A methionine on one helix of the target, an RNA 2',3'-cyclic phosphodiesterase from Gammaproteobacteria, lay at the center of the site, beside a neighboring strand. The binder was a nanobody, and both chains are numbered sequentially here, without an antibody scheme. All structures and binding effects on this page were computed, and none was observed in an experiment.

Target sequence: MTARLFFALVPPTELADDIVPRAARLGLGGRLETPSRLHLTLAFHGACDHKTVSRLMARGQAVRGAAFTLSIDRVGGFRRARSVWFGPERAPQRLHDLAGELAPDGVDPTSFTPHITVIRDCAPPTPRPLFPPLIWHVSHVALIESGRQGAPGAYRQLARWRLPDAPGA

Starting nanobody: QVQLQESGGGLVQAGGSLRLSCAASGTTISGNQMGWYRQAPGKQREWVAGILSETLIAYADFVKGRFTISRDNAKNTVFLQMNSLKPEDTAVYYCNRLDDARRGDGDPWGKGTQVTVSS

The two are predicted to dock like this:
């Protein structure tokens, strides 16, 4: 018995409702993501047996590092995947640290490219600034199950953990 | 409003058993991710066990097969069967949804139920 699991940041409803219209205004065609599917993947774990699921729950519970602000200020894409994303031009070190804490053993930490897929089935545009930037006050990490097919409810949040408030900010 | 009421705690000698219950109102536990947590004096609340989906159940490492989480959807109740109890299991036990819900929408914590395991 296995489940397909990943850790992610999930934008709050207000931010998700801002992201989709911004993606639509790009005028690129393709298939817009829905607000409920938007996420920034921190670490993909793939098919997990029950021992691995228990270990991931413990890992999420043990996450360290304070809440932080993320500026989503670039439009880019993955040409092979035919997807368009929004993401930070320069991600804060805390985001990289968080992804590293949650990554499977042996994953190269330099392979982490933080992004939010906003359009699928679309040749991506030349990379460019997203202005004004979208500001994301990151305060939670989620463990998400992805379905084997793109059926309704394909992503399901299994658990969430609050990041502590920043010291003195 | 969602309310969660824990019961079934008590004083038991090491090696004994207890069955905890969590009755929910204002929400349906069917289809939700539910879990048990515990908090010993001076320590942070820690996750114990969870029903993550229809087919996924997970336990903290310290459980080591001693506890079993289950639910009865008709009674809207989650259970924690605790066997082979140790003094280290002494804590207040809480249930909650594993989805710590959006701020402002989250489930409140209940009062919990005290489990005390004597040597």
């Amino acid at each position: 018995m296995t489940a397909r699991l990943f850790f992610a940041l999930v934008p709050p409803t207000e931010l998700a409702d801002d992201i989709v219209p911004r993606a639509a205004r790009l005028g690129l065609g393709g298939r817009l993501e829905t607000p409920s599917r938007l996420h920034l993947t921190l670490a993909f774990h793939g098919a997990c047996d029950h021992k691995t699921v228990s270990r991931l729950m413990a890992r999420g519970q043990a996450v360290r590092g304070a809440a932080f602000t993320l500026s989503i200020d670039r439009v880019g894409g993955f040409r092979r995947a035919r997807s368009v994303w929004f993401g930070p031009e320069r991600a804060p070190q805390r985001l990289h640290d968080l992804a590293g804490e949650l990554a499977p053993d042996g994953v190269d930490p330099t392979s982490f490219t933080p992004h939010i897929t906003v359009i699928r089935d679309c040749a991506p545009p030349t990379p460019r600034p997203l202005f004004p930037p979208l500001i994301w006050h990151v305060s939670h990490v989620a463990l998400i199950e992805s379905g084997r097919q793109g059926a309704p409810g394909a992503y399901r949040q299994l658990a969430r953990w609050r990041l502590p408030d920043a010291p003195g900010a | 409003q969602v309310q969660l009421q824990e019961s079934g705690g008590g004083l038991v000698q090491a090696g004994g058993s207890l069955r905890l219950s969590c009755a929910a109102s204002g929400t349906t536990i069917s289809g939700n991710q539910m879990g048990w947590y515990r908090q010993a004096p001076g320590k942070q609340r820690e996750w114990v066990a969870g029903i993550l989906s229809e087919t996924l159940i997970a336990y903290a490492d310290f459980v080591k097969g001693r506890f079993t989480i289950s639910r009865d959807n008709a009674k809207n109740t989650v259970f924690l069967q605790m066997n082979s109890l140790k003094p280290e299991d002494t804590a207040v036990y809480y249930c909650n949804r594993l989805d710590d819900a959006r701020r402002g929408d989250g489930d409140p914590w209940g009062k919990g139920t005290q489990v005390t395991v004597s040597s």

The methionine, target M57, was covered by the binder's framework W47, CDR2 L52 and CDR3 L98. Binder L98 also made a backbone-to-backbone hydrogen bond with R160 on the target strand. Each step made its swaps in the working design, the best nanobody up to that point, and was compared with it.

## Step 1: A58H, L98R, R102K

Binder A58 in CDR2 rested against target S54. In CDR3, L98 lay on target M57 and A159, while R102 only grazed target R160.

The variant was predicted to bind much more weakly and was dropped. It had no reliable pose. Arginine at 98 would put a charge on a nonpolar patch, and histidine at 58 might crowd the helix, but the swaps were not separated.

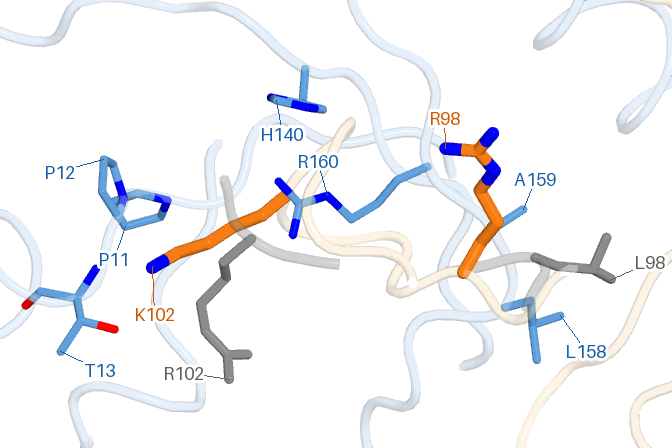
L98R and R102K overlaid on the earlier pose near target H140 and L158 to R160, with old side chains gray, new ones orange and target residues blue. Each close-up shows one of several predicted models, with close polar atoms joined by dashes; a bond that most other predictions lack is treated as absent in the text.

## Step 2: Q33S, D105Y

Q33 in the binder's CDR1 leaned on target L158, and D105 in CDR3 had no lasting contact.

This pair was computed to be strongly favorable and became the working design. S33 hydrogen-bonded to the backbone of target L158, Y105 brushed target R162 and D165, and binder A58 picked up target V53. A short hydroxyl side chain may let the binder sit closer to the strand, although the tyrosine could share the credit.

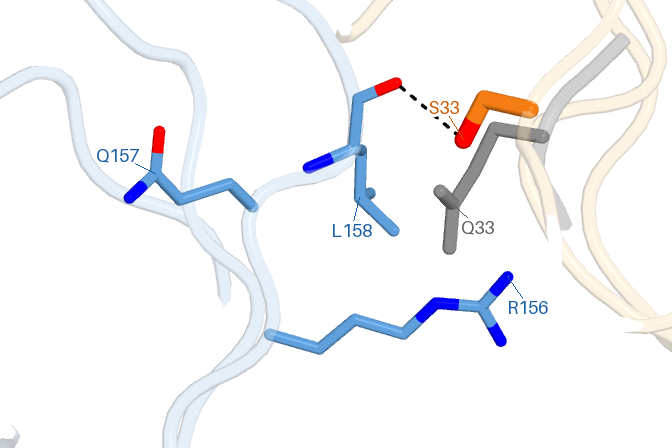
Q33S beside target R156, Q157 and L158.

## Step 3: L98S, D99K

Binder L98 still covered target M57 and A159. Its neighbor D99, which had formed a salt bridge with target R160 in the starting design, now only skimmed target Q157 to R160.

The result badly underperformed in silico, with no dependable pose, and was discarded. Serine would leave the nonpolar patch uncovered, and lysine would bring a positive charge near target R160. Either could have been responsible.

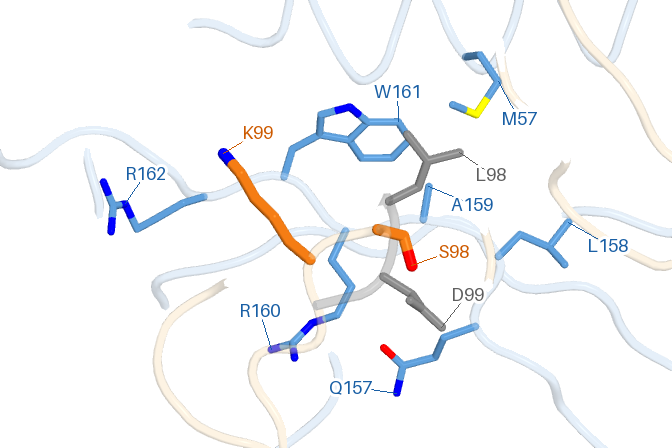
L98S and D99K overlaid on the earlier pose, with target M57 and Q157 to R162.

## Step 4: L52I

Binder L52 spanned target M57 and L158, linking helix and strand.

Though chemically modest, the swap was predicted to be severely damaging, so leucine stayed. The variant could not be placed with confidence. Isoleucine is as large and as hydrophobic as leucine but branches nearer the backbone, which suggests that shape mattered here.

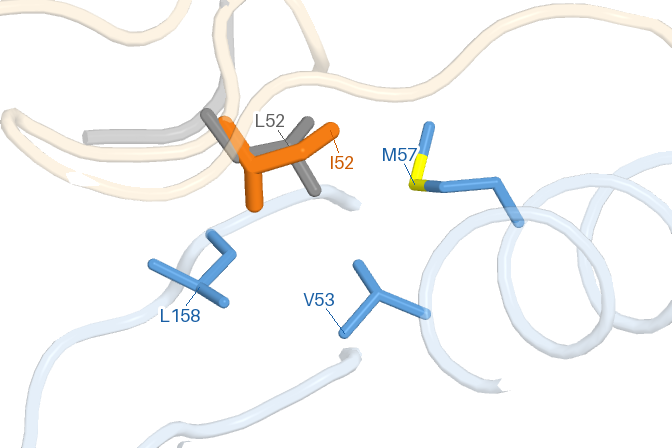
L52I overlaid on the earlier pose among target V53, M57 and L158.

## Step 5: D99G, G106K

Binder D99 lightly touched the target strand, and G106, later in CDR3, made no regular contact.

The pair was computed to be probably unfavorable and was not kept. Neither new residue engaged the target, and the pose shifted, with binder S33 now resting on target L158. Moving a glycine within the loop may have changed its preferred shape, but the contacts gave no clear explanation.

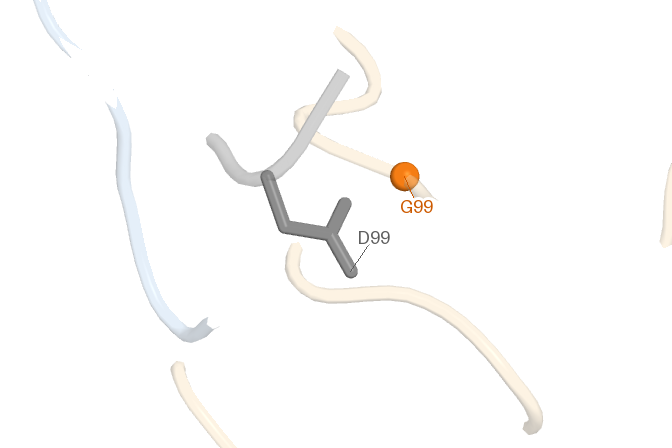
D99G, with the old binder overlaid on the new pose and no target residue close enough to draw.

## Step 6: S33V, L56T

Binder S33 held its hydrogen bond to the backbone of target L158, and L56 in CDR2 sat against target A3.

Together the swaps were predicted to be highly deleterious and were rejected. No trustworthy pose emerged. Valine lacks the hydroxyl needed for that bond, and threonine offers A3 less nonpolar surface, so both are plausible causes.

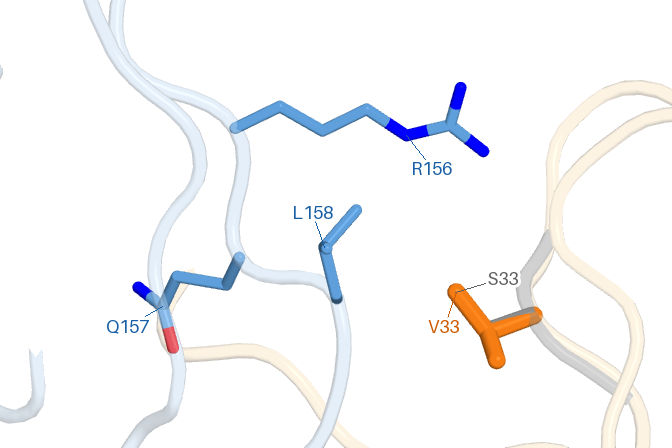
S33V overlaid on the earlier pose next to target R156 to L158.

## Step 7: S53E, D99W

Both old residues were on the fringe of the interface, binder S53 just reaching target R156 and binder D99 glancing off the strand.

Binding was predicted to be far weaker, and the working design stood. The pose was too uncertain to interpret. Glutamate near an arginine looks attractive, but any benefit may have been outweighed by a poor fit of that longer side chain or of the bulky tryptophan.

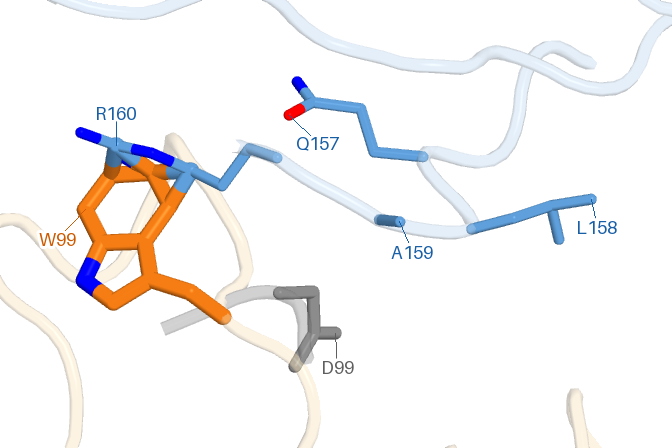
D99W alongside target Q157 to R160.

## Step 8: L52T, S53Q, L56F

These swaps were all in CDR2, where L52 contacted target M57 and L158, S53 grazed target R156, and L56 met target A3.

The set was computed to be very unfavorable and was abandoned. It gave no credible pose. Threonine branches early, as isoleucine does, so L52T might suffice to explain this, though the larger residues at 53 and 56 could also have interfered.

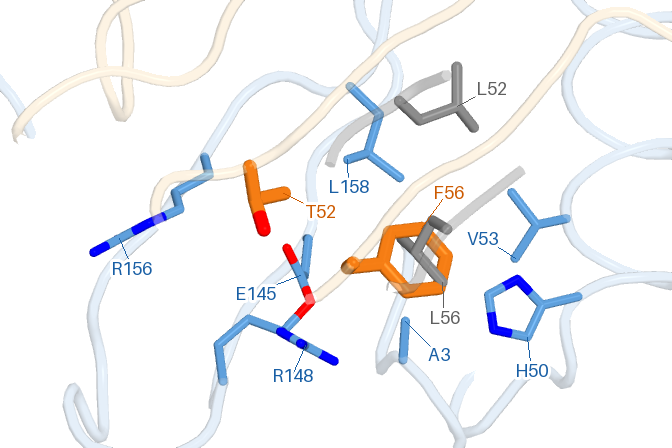
L56F and L52T amid target A3, H50, V53, R156 and L158.

## Step 9: T55D

Binder T55 in CDR2 had touched target M1 at the start but had no persistent partner in the working design.

The aspartate variant outperformed it in silico and was carried forward. D55 formed a salt bridge with target R148. Since nothing else was changed, the gain belonged to this swap, most likely because a negative charge suited the arginine-rich surroundings.

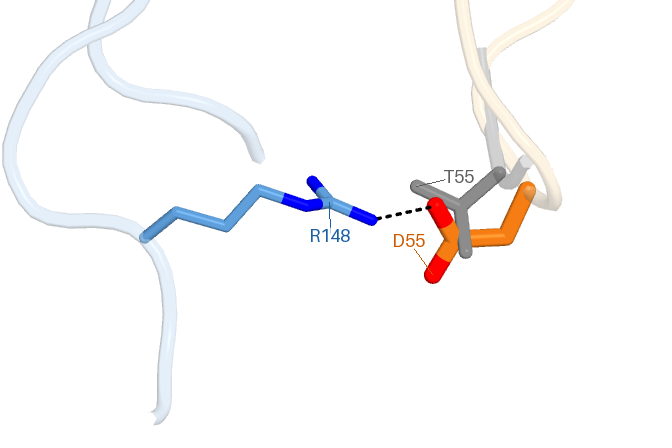
T55D with target R148.

## Step 10: D99L, G106K

Binder D99 remained in faint contact with target Q157 to R160, and G106 remained unengaged.

This variant was predicted to bind more weakly and was set aside. L99 settled against target Q157 and R160, while K106 found no partner. Binder D100 gained a backbone hydrogen bond to target R160, and binder A101 lost one to target H140. These mixed changes did not explain the decline, but G106K, shared with step 5, was a suspect.

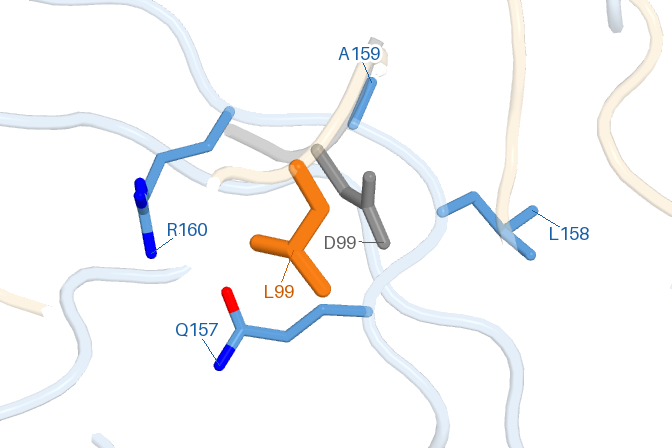
D99L against target Q157 to R160.

## Step 11: D99L, R102G, R103N

In the binder's CDR3, D99 skimmed the target strand, R102 had no stable contact, and R103 hydrogen-bonded to the backbone of target R160.

The combination was predicted to be beneficial and became the working design. L99 lay along target Q157, A159 and R160 and made a backbone hydrogen bond to R160. G102 made one to target Q61, and N103 nestled against target Q61 and W161. The bond from binder A101 to target H140 disappeared again, so its loss was compatible with a gain.

Removing the arginines may have eased repulsion from a basic surface, while glycine let the loop approach the helix. D99L fared differently here than in step 10, so its effect could not be judged apart from the accompanying swaps.

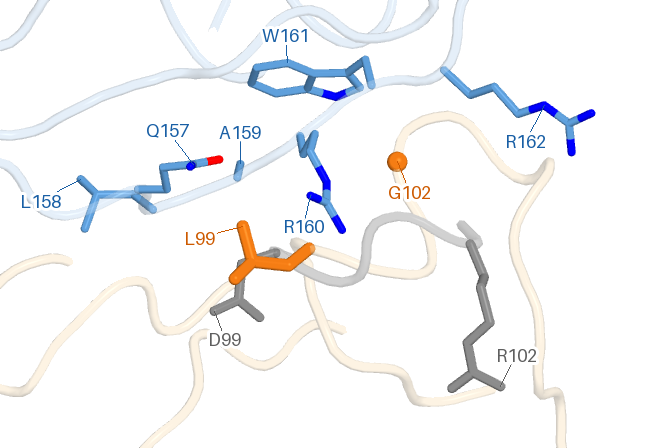
D99L and R102G near target Q157 to R162.

## Step 12: Y59H, G102I, Y105I

Binder Y59 in CDR2 made a backbone hydrogen bond to target S54, G102 made one to target Q61, and Y105 now rested on target R162.

These swaps were predicted to be very damaging and were not retained. H59 kept the bond to S54, but I102 and I105 both lost touch with the target. Binder A58 left target M57 and binder N103 left target W161, although binder L56 gained target V53. The losses pointed to CDR3, where isoleucine may have hindered a turn that glycine allowed, or failed to replace a flat ring against arginine.

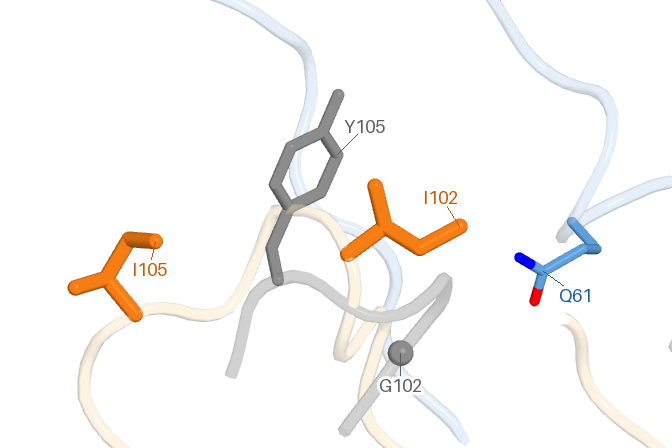
G102I and Y105I with target Q61, the old binder overlaid on the new pose.

## Step 13: I57F, D107P

Binder I57 in CDR2 made slight contact with target H50 and S54, and D107 in CDR3 had no steady partner.

The pair was predicted to be roughly neutral, and the working design was unchanged. F57 formed a backbone hydrogen bond to target H50, while P107 stayed out of contact. Binder L56 reached target V53, L99 reached target L158, and D100 formed a salt bridge with target R160. However, L99 lost its bond to R160 and N103 slipped off target W161, so gains and losses may have canceled.

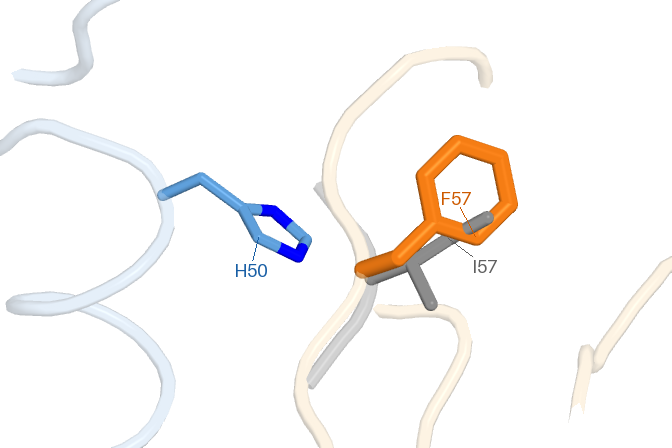
I57F next to target H50.

## Step 14: L52K, G102A

Binder L52 bridged target M57 and L158, and the backbone of binder G102 bonded to target Q61.

In silico the variant underperformed by a wide margin and was dropped. Its pose was unresolved. Lysine would place a charge between hydrophobic side chains, and even alanine could restrict the loop at 102, so the cause remained ambiguous.

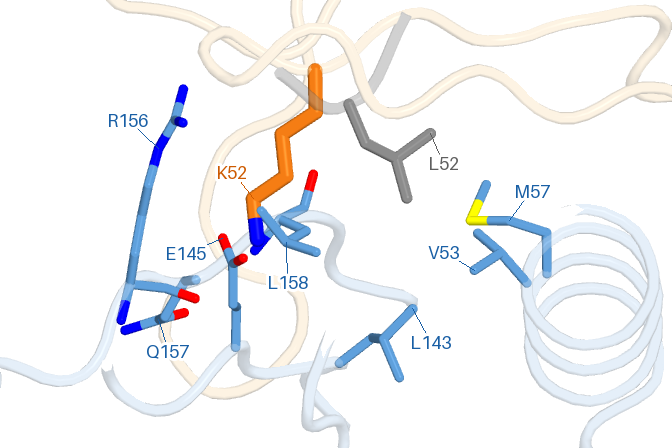
L52K overlaid on the earlier pose, with target V53, M57, L143, E145 and L158.

## Step 15: I57Q, A58Y, Y105W

Binder I57 brushed target H50 and S54, A58 fitted against target V53, S54 and M57, and Y105 lay on target R162.

The changes were computed to be strongly unfavorable and were left out. No convincing pose was found. Tyrosine probably could not fit where alanine met the helix, echoing A58H, though neither swap was tested alone.

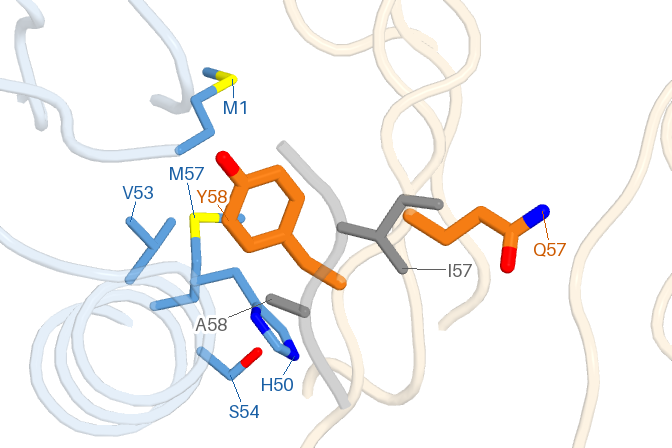
A58Y and I57Q facing target M1, H50, V53, S54 and M57.

## The resulting design

The best design came from step 11 and carried Q33S, T55D, D99L, R102G, R103N and D105Y. It was predicted to bind far more tightly than the starting nanobody, with a confidently modelled interface. In that model binder D55 rested on target M1, so the salt bridge of step 9 may not be a fixed feature.

Final nanobody: QVQLQESGGGLVQAGGSLRLSCAASGTTISGNSMGWYRQAPGKQREWVAGILSEDLIAYADFVKGRFTISRDNAKNTVFLQMNSLKPEDTAVYYCNRLLDAGNGYGDPWGKGTQVTVSS

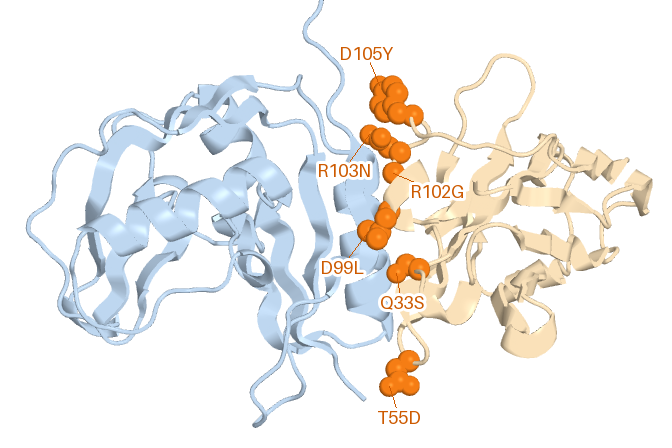
The whole final complex, with the target pale blue, the binder pale orange and side chains that differ from the start as orange spheres.

## What the target wants

The predictions favored hydrophobic cover for target M57, L158 and A159, supplied by binder W47, L52 and L98, with L56 against target A3. Leucine at binder position 52 had the most direct support, since even isoleucine was computed to be far worse. Small binder residues were favored at close approaches: serine at 33 to bond with the strand backbone, alanine at 58 against the helix, and glycine at 102 beside target Q61.

Around this core, the models favored aspartate at binder position 55 and a CDR3 with L99 along the strand, N103 on target Q61 and W161, and Y105 on target R162. Backbone hydrogen bonds to target S54 and R160 completed the interface.

The predictions argued against polar or charged replacements for the binder's L52, L56 and L98, larger side chains at 58 or 102, and added positive charge in CDR3. Only L52I and T55D were tested alone, so the other preferences remain inferences from combined swaps.